User: The target is an aldehyde-activating protein from Alphaproteobacteria.
Target sequence: MLISGQCLCGAVHYRGETEPQFQVKCYCTDCRKSSAAGHAAMMGFAREAIAVSGEVKEFHSRADSGTEVARAFCPICGSGIYSKNAAMPHLIFLRASTLDNPDLFAPQIVVWAARAPSWDPVAKGIQAFSEGPPRG
Starting nanobody sequence: QVQLQESGGGLVQPGGSLRLSCIASGRIDIVFSIGWFRQVPGKERTFVSGIVLNDDRTYYVNSVKGRFTISRDRAKNTVYLQMNSLKPEDTAVYYCAALDPNLMGYYWGQGTQVTVSS

Co-folded model of the target and the binder:
């Protein structure tokens, strides 16, 4: 699979020839705030398979699990490009919204589904993980 | 919690074969995929192969494609890595890993040593 994408202004771009290992919509609060949307749509790839060009700035934060997460964005236009999670050091998570062909994103799972805001509901037919559904 | 127990490592000559097993127990319902990583002393763990539990989709790092096959037995909650045409560069500790997507992280086994040498 050929993957390419770029930020809004084109100063940051990426490409790769590989298959995604993990395709997820995350509704956690950090992903909602960092995406400026109801959720983050992310494709996980082997880091060595993705070449990122252009200057990014990274915001570092610590998840509730204690794991460090770095979220990279274009410092010129503000587009979120990728995240890196220290608990999964072999992966880079590209923001699907920056793909040149956005239909390449095929989400496999939803995480933190109980956090979905009313205006951005979880799509039917996608496996969801969270404290929300299923409720026992 | 998810517990993982590996077995099947050992010493083998170049060109030989080994089959690793990983028995998963506990909260399997929270696991998206199970796979194998390997680690050479002094280096980071690197991805080898994985299988998605929902649909059995498989992934391989390029250096093992055509030589290694991941599979599973759903009834036993066991994942296998068949390693054929082994090379000295395959020498490593092999770890079973279970991806918990809510944590965006892995549960790990204790590892099994694979040594390929003449």
């Amino acid at each position: 699979m050929l993957i390419s994408g770029q930020c809004l202004c084109g100063a940051v771009h990426y490409r790769g020839e590989t298959e995604p290992q993990f395709q997820v919509k995350c509704y956690c609060t950090d992903c909602r705030k960092s995406s400026a949307a109801g959720h983050a749509a992310m494709m996980g790839f082997a880091r060595e398979a993705i070449a990122v060009s252009g200057e990014v700035k990274e915001f570092h934060s610590r998840a509730d699990s204690g794991t460090e997460v770095a979220r990279a964005f274009c410092p010129i236009c503000g587009s979120g490009i990728y995240s890196k999670n220290a608990a999964m050091p072999h992966l880079i998570f590209l923001r699907a919204s920056t793909l040149d062909n956005p239909d390449l994103f095929a989400p496999q799972i939803v995480v933190w589904a109980a956090r979905a805001p009313s205006w951005d509901p979880v799509a039917k037919g996608i496996q969801a993980f969270s404290e929300g559904p299923p409720r026992g | 919690q998810v517990q993982l127990q590996e077995s099947g490592g050992g010493l083998v000559q170049p060109g030989g074969s080994l089959r690793l097993s990983c028995i998963a127990s506990g909260r399997i319902d929270i696991v998206f995929s199970i796979g194998w990583f390997r680690q050479v002393p002094g280096k980071e763990r690197t991805f080898v192969s994985g299988i998605v539990l929902n649909d059995d989709r498989t992934y391989y790092v390029n250096s093992v494609k055509g030589r290694f096959t991941i599979s599973r037995d759903r009834a036993k909650n066991t994942v296998y890595l068949q390693m054929n045409s082994l090379k000295p560069e395959d020498t490593a500790v092999y770890y079973c890993a279970a991806l918990d997507p809510n944590l965006m992280g892995y549960y790990w086994g204790q590892g099994t040593q694979v040594t390929v040498s003449s």

Expert: Every structure and binding effect described here is predicted by computation rather than measured.

User: Numbering the nanobody sequentially, the first step is N102M in CDR3. The asparagine lies against target F129, and its backbone hydrogen-bonds to target W112. What happens?

Expert: The predicted effect is positive, and M102 is carried forward. It keeps both contacts and adds target V111 and E131, while binder L103 settles against target S65. A longer, nonpolar side chain probably suits this largely hydrophobic patch.

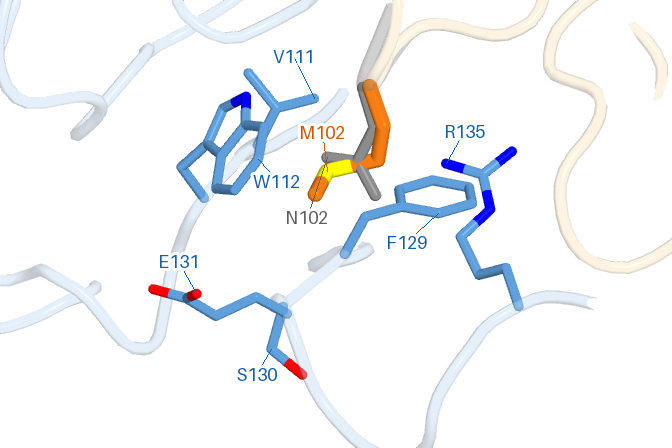
N102M with target V111, W112, F129 and E131, showing the old side chain in gray, the new one in orange and target residues in blue. Only one of the repeated predictions is pictured each time, with dashes for its possible hydrogen bonds; a bond that most other predictions lack is treated as absent in the text.

User: What about L99I in CDR3, where leucine rests on target F22 and M88?

Expert: It ranks far worse than the best design so far and is dropped. No reliable binding pose emerges. Isoleucine branches closer to the backbone, which may fit poorly in this version of the binder.

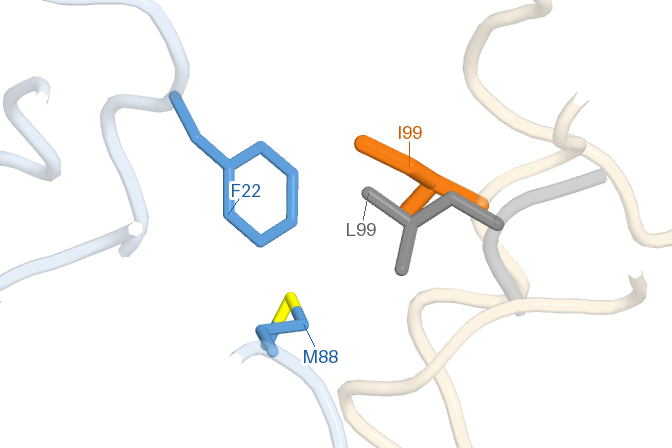
L99I with target F22 and M88.

User: Next is R27N/D29Y/R57S. In CDR1, R27 grazes target R135 and G136, and D29 grazes target F129. In CDR2, R57 brushes target Q23 and Q108.

Expert: This underperforms in silico and is set aside. N27 and Y29 only skim the target, S57 makes no lasting contact, and binder Y59 loses its hold on target P20. The blame cannot be assigned to one mutation.

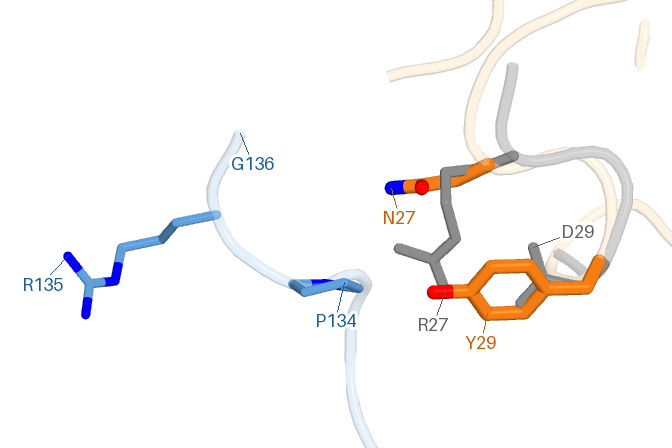
R27N and D29Y with target P134, R135 and G136.

User: And F32Y/D55N/Y107E? F32 in CDR1 sits against target F22, Q108 and I109. D55 in CDR2 just reaches target Q108, and Y107 in CDR3 has no stable contact.

Expert: The predicted effect is strongly negative, so none is kept. The complex has no dependable pose. A hydroxyl at 32 could be costly beside hydrophobic residues, though the two charge changes may also matter.

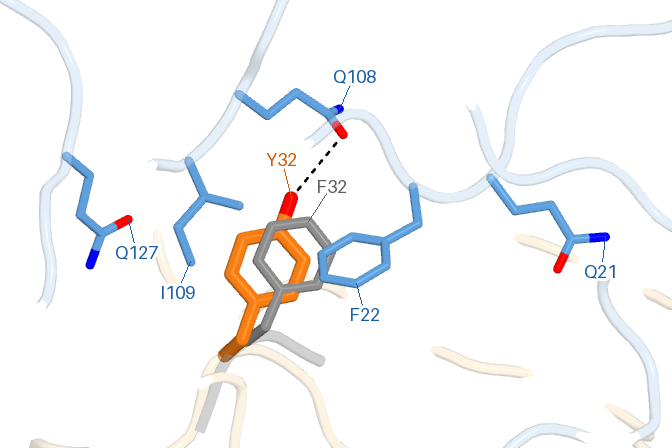
F32Y with target F22, Q108 and I109.

User: Y59 in CDR2 lies along target P20 and Q21 and hydrogen-bonds to the P20 backbone. How does Y59F fare?

Expert: It ranks about the same, so tyrosine stays. Phenylalanine gives up the hydrogen bond but covers target E19, P20 and Q21. Binder N54 loses its bond to target Q127, and binder L103 shifts from target S65 to R135. The hydroxyl appears dispensable.

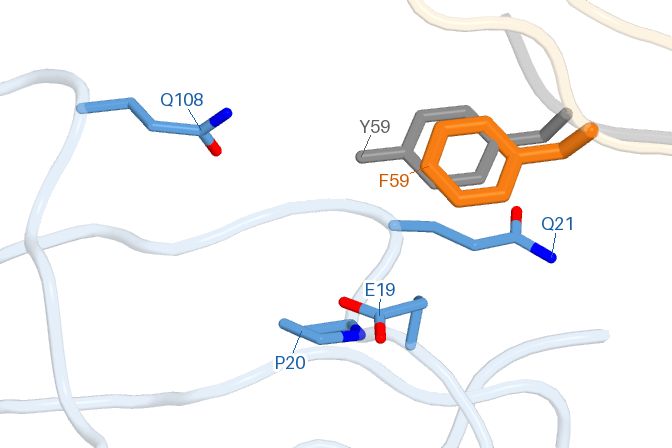
Y59F with target E19, P20 and Q21.

User: What does Y106T do? This CDR3 tyrosine presses against target M88 and H90 and hydrogen-bonds to H90.

Expert: It underperforms badly in silico and is discarded. No convincing pose remains. Threonine also has a hydroxyl, but probably lacks the reach and flat surface needed here.

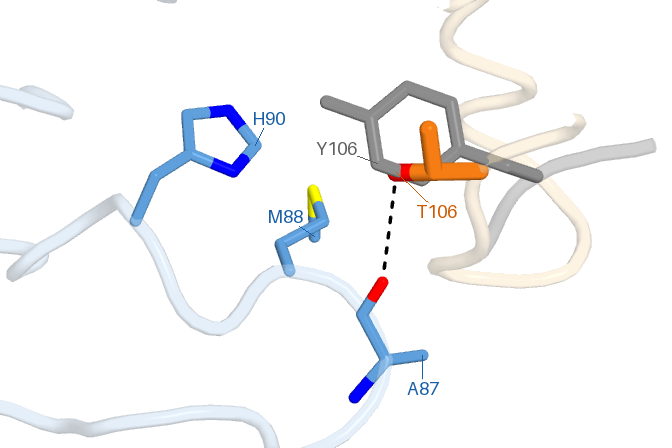
Y106T with target A87, M88 and H90.

User: Now R57S/M102V/G105P. R57 brushes target Q23 and Q108, M102 contacts target V111, W112, F129 and E131, and G105 in CDR3 skims target A87 and M88.

Expert: The combination ranks much worse and is not retained. Its placement on the target is uncertain. Valine shortens a well-engaged side chain and proline restricts the loop backbone, so either could be responsible, as could removing the arginine.

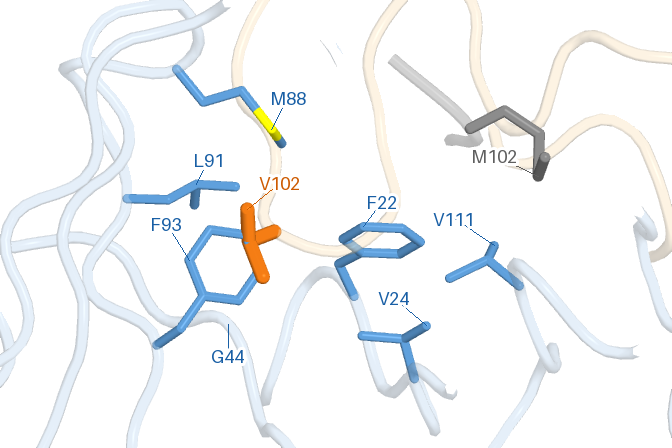
M102V, with the variant laid onto the earlier design's pose, shown with target F22, M88, F93 and V111.

User: How about I30F/F32W/D55G? I30 in CDR1 lightly touches target F129, F32 meets target F22, Q108 and I109, and D55 grazes Q108.

Expert: The predicted effect is negative, and the best design so far stands. F30 rests on target F129 and binder R57 gains a salt bridge to target E19, but W32 lacks the I109 contact and G55 has no steady partner. Tryptophan may be too bulky, although this step does not isolate it.

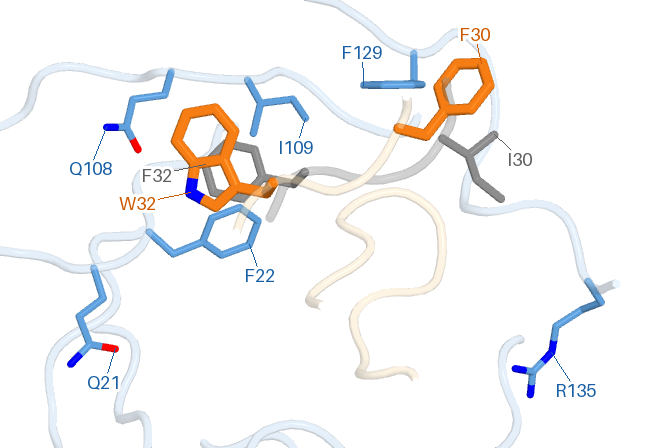
F32W and I30F with target F22, Q108, I109 and F129.

User: Then comes V52N/L103K/G105S. V52 in CDR2 has no consistent contact, L103 in CDR3 leans on target S65, and G105 skims target A87 and M88.

Expert: This outperforms the best design so far in silico, and all three are carried forward. N52, K103 and S105 only graze target Q108, S65 and A87, respectively, and binder Y59 lets go of target P20. The contacts do not explain the gain. Polar side chains may simply suit these partly exposed positions.

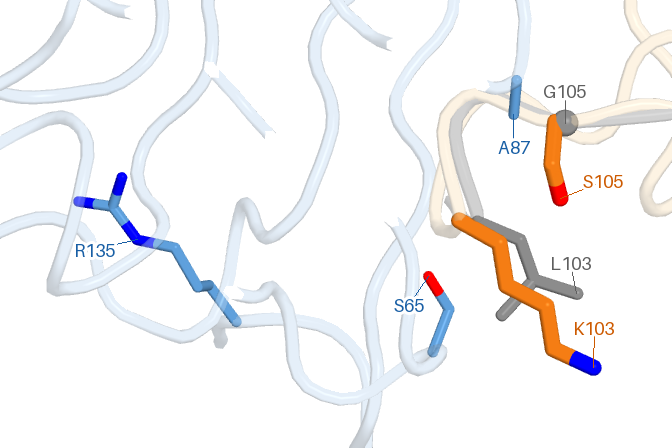
L103K and G105S with target S65, A87 and R135.

User: What if Y106, which lies on target M88 and hydrogen-bonds to target H90, is mutated as Y106W?

Expert: The design ranks worse, so tyrosine remains. Tryptophan holds M88 but loses H90. Binder P101 also parts from target F22, and binder N54 from target Q127. Together with the threonine result, this suggests that tyrosine's particular size and shape fit best.

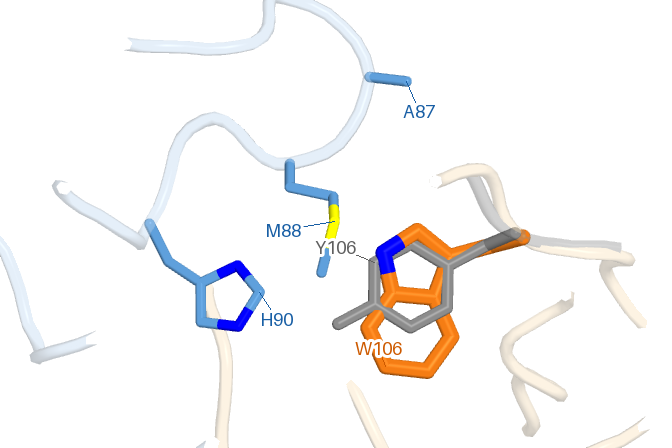
Y106W with target A87, M88 and H90.

User: P101 in CDR3 nestles against target F22, I109 and V111. What is predicted for P101R?

Expert: A large negative effect, and proline is kept. There is no trustworthy pose to inspect. Arginine likely brings bulk and charge into a hydrophobic site while removing proline's restraint on the loop.

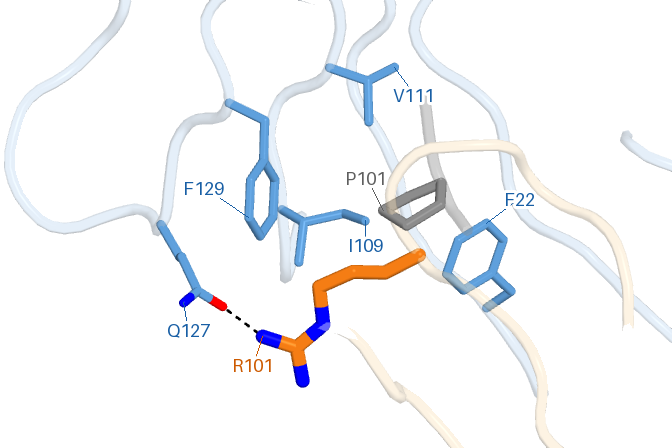
P101R with target F22, I109, V111 and F129.

User: And L99F, with the leucine now resting on target F22?

Expert: It ranks far worse and is rejected. The prediction settles on no clear pose. A rigid aromatic ring may need more room than this spot offers.

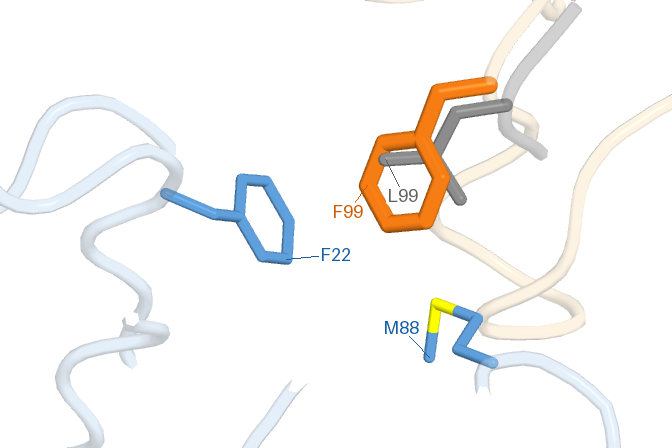
L99F with target F22 and M88.

User: At this point Y59 lies against target Q21. How does Y59V compare?

Expert: It underperforms in silico and is not adopted. Valine still touches Q21, while binder N54 loses its bond to target Q127. That bond also disappears with the neutral Y59F, so the likelier cause is losing the ring's broad surface.

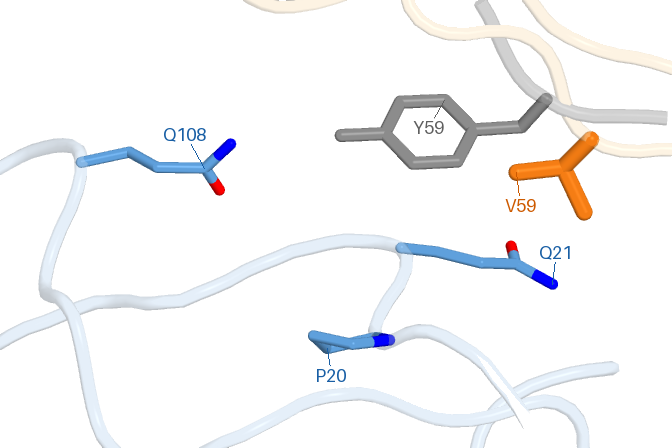
Y59V with target P20, Q21 and Q108.

User: What about N54I in CDR2, where asparagine hydrogen-bonds to target Q127?

Expert: It ranks better and becomes the best design so far. Isoleucine gives up that bond and leans on target Q108. Binder D55 now hydrogen-bonds to Q108, and binder Y59 regains its packing and backbone bond with target P20. A nonpolar side chain here seems to seat the whole loop more favorably.

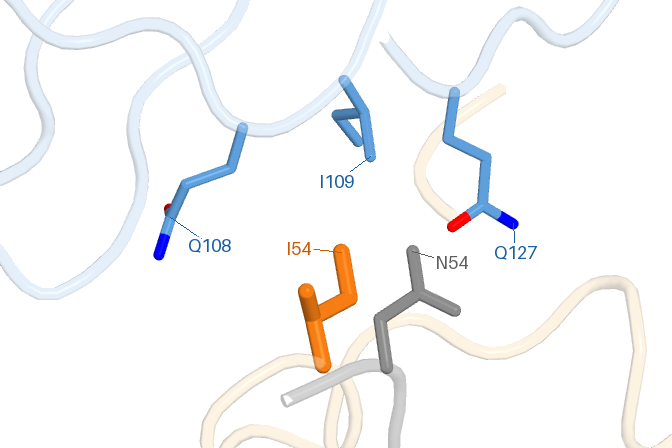
N54I with target Q108, I109 and Q127.

User: Next is R57K/Y59F/L99I. R57 now forms a salt bridge with target E19. Y59 covers target P20 and Q21 and bonds to the P20 backbone, and L99 touches target F22 and M88.

Expert: The predicted effect is positive, and all three are kept. K57 preserves the salt bridge, F59 spans target E19, P20 and Q21, and I99 retains F22 and M88. Binder N52 gains hydrogen bonds to target Q108 and the Q21 backbone, and the backbone of binder D29 bonds to target Q127. Meanwhile, binder F32 loses target Q108, and binder P101 loses target F22 and I109.

The binder may sit a little differently, but no single mutation can take the credit. Since L99I alone ranks far worse in the earlier design, its effect appears to depend on the surrounding sequence.

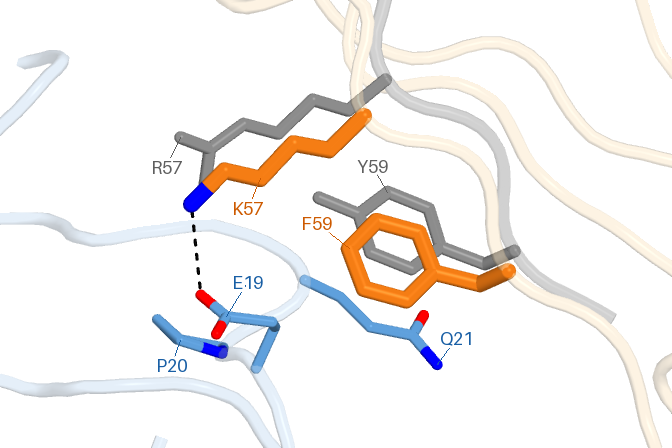
Y59F and R57K with target E19, P20 and Q21.

User: V31 in CDR1 has no lasting contact with the target. What does V31L do?

Expert: The ranking is essentially unchanged, and valine stays. Leucine finds no steady partner either, though binder M102 loses its packing against target W112. A conservative swap off the contact surface probably has little to offer.

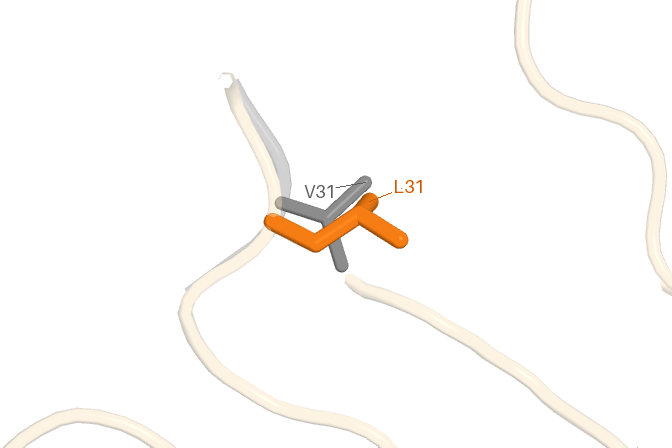
V31L, with no target residue close enough to be drawn.

User: Which design is best overall?

Expert: The one carrying V52N/N54I/R57K/Y59F/L99I/N102M/L103K/G105S. It ranks far better than the start, and its interface is predicted with confidence.
Final sequence: QVQLQESGGGLVQPGGSLRLSCIASGRIDIVFSIGWFRQVPGKERTFVSGINLIDDKTFYVNSVKGRFTISRDRAKNTVYLQMNSLKPEDTAVYYCAAIDPMKMSYYWGQGTQVTVSS

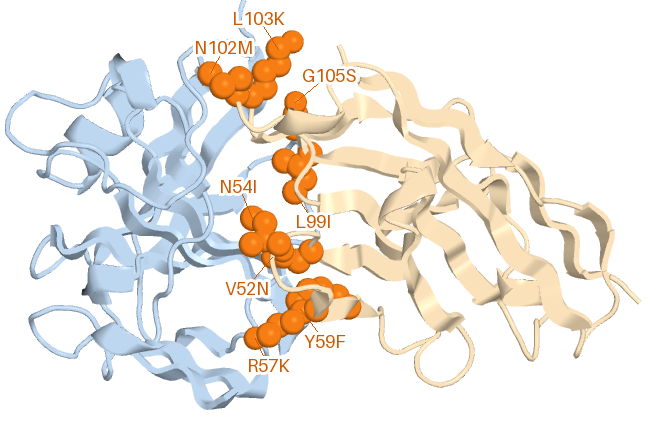
The whole final complex, with the target in pale blue, the binder in pale orange and side chains that differ from the start as orange spheres.

User: What does this target want from a binder?

Expert: The predictions favor hydrophobic coverage of target F22, M88, F93 and I109, supplied by binder F32, M104 and an aliphatic residue at 99, where leucine or isoleucine suits depending on context. They favor proline at binder 101 and methionine at 102 toward target F129, with the backbone of 102 bonding to target W112 and that of 104 to target N85. Binder Y106 covers target M88 and H90, and framework F37 and F47 also meet H90, although those two and M104 go unmutated.

In CDR2, the favored arrangement has an aromatic ring at 59 along target E19 to Q21, a positive charge at 57 facing E19, and isoleucine at 54 against target Q108, with N52 and D55 hydrogen-bonding to that glutamine.

The predictions disfavor phenylalanine at binder 99, arginine at 101, valine at 59, and threonine or tryptophan at 106. Replacing F32, or introducing V102 or P105, also looks risky, though those mutations appear only in combinations.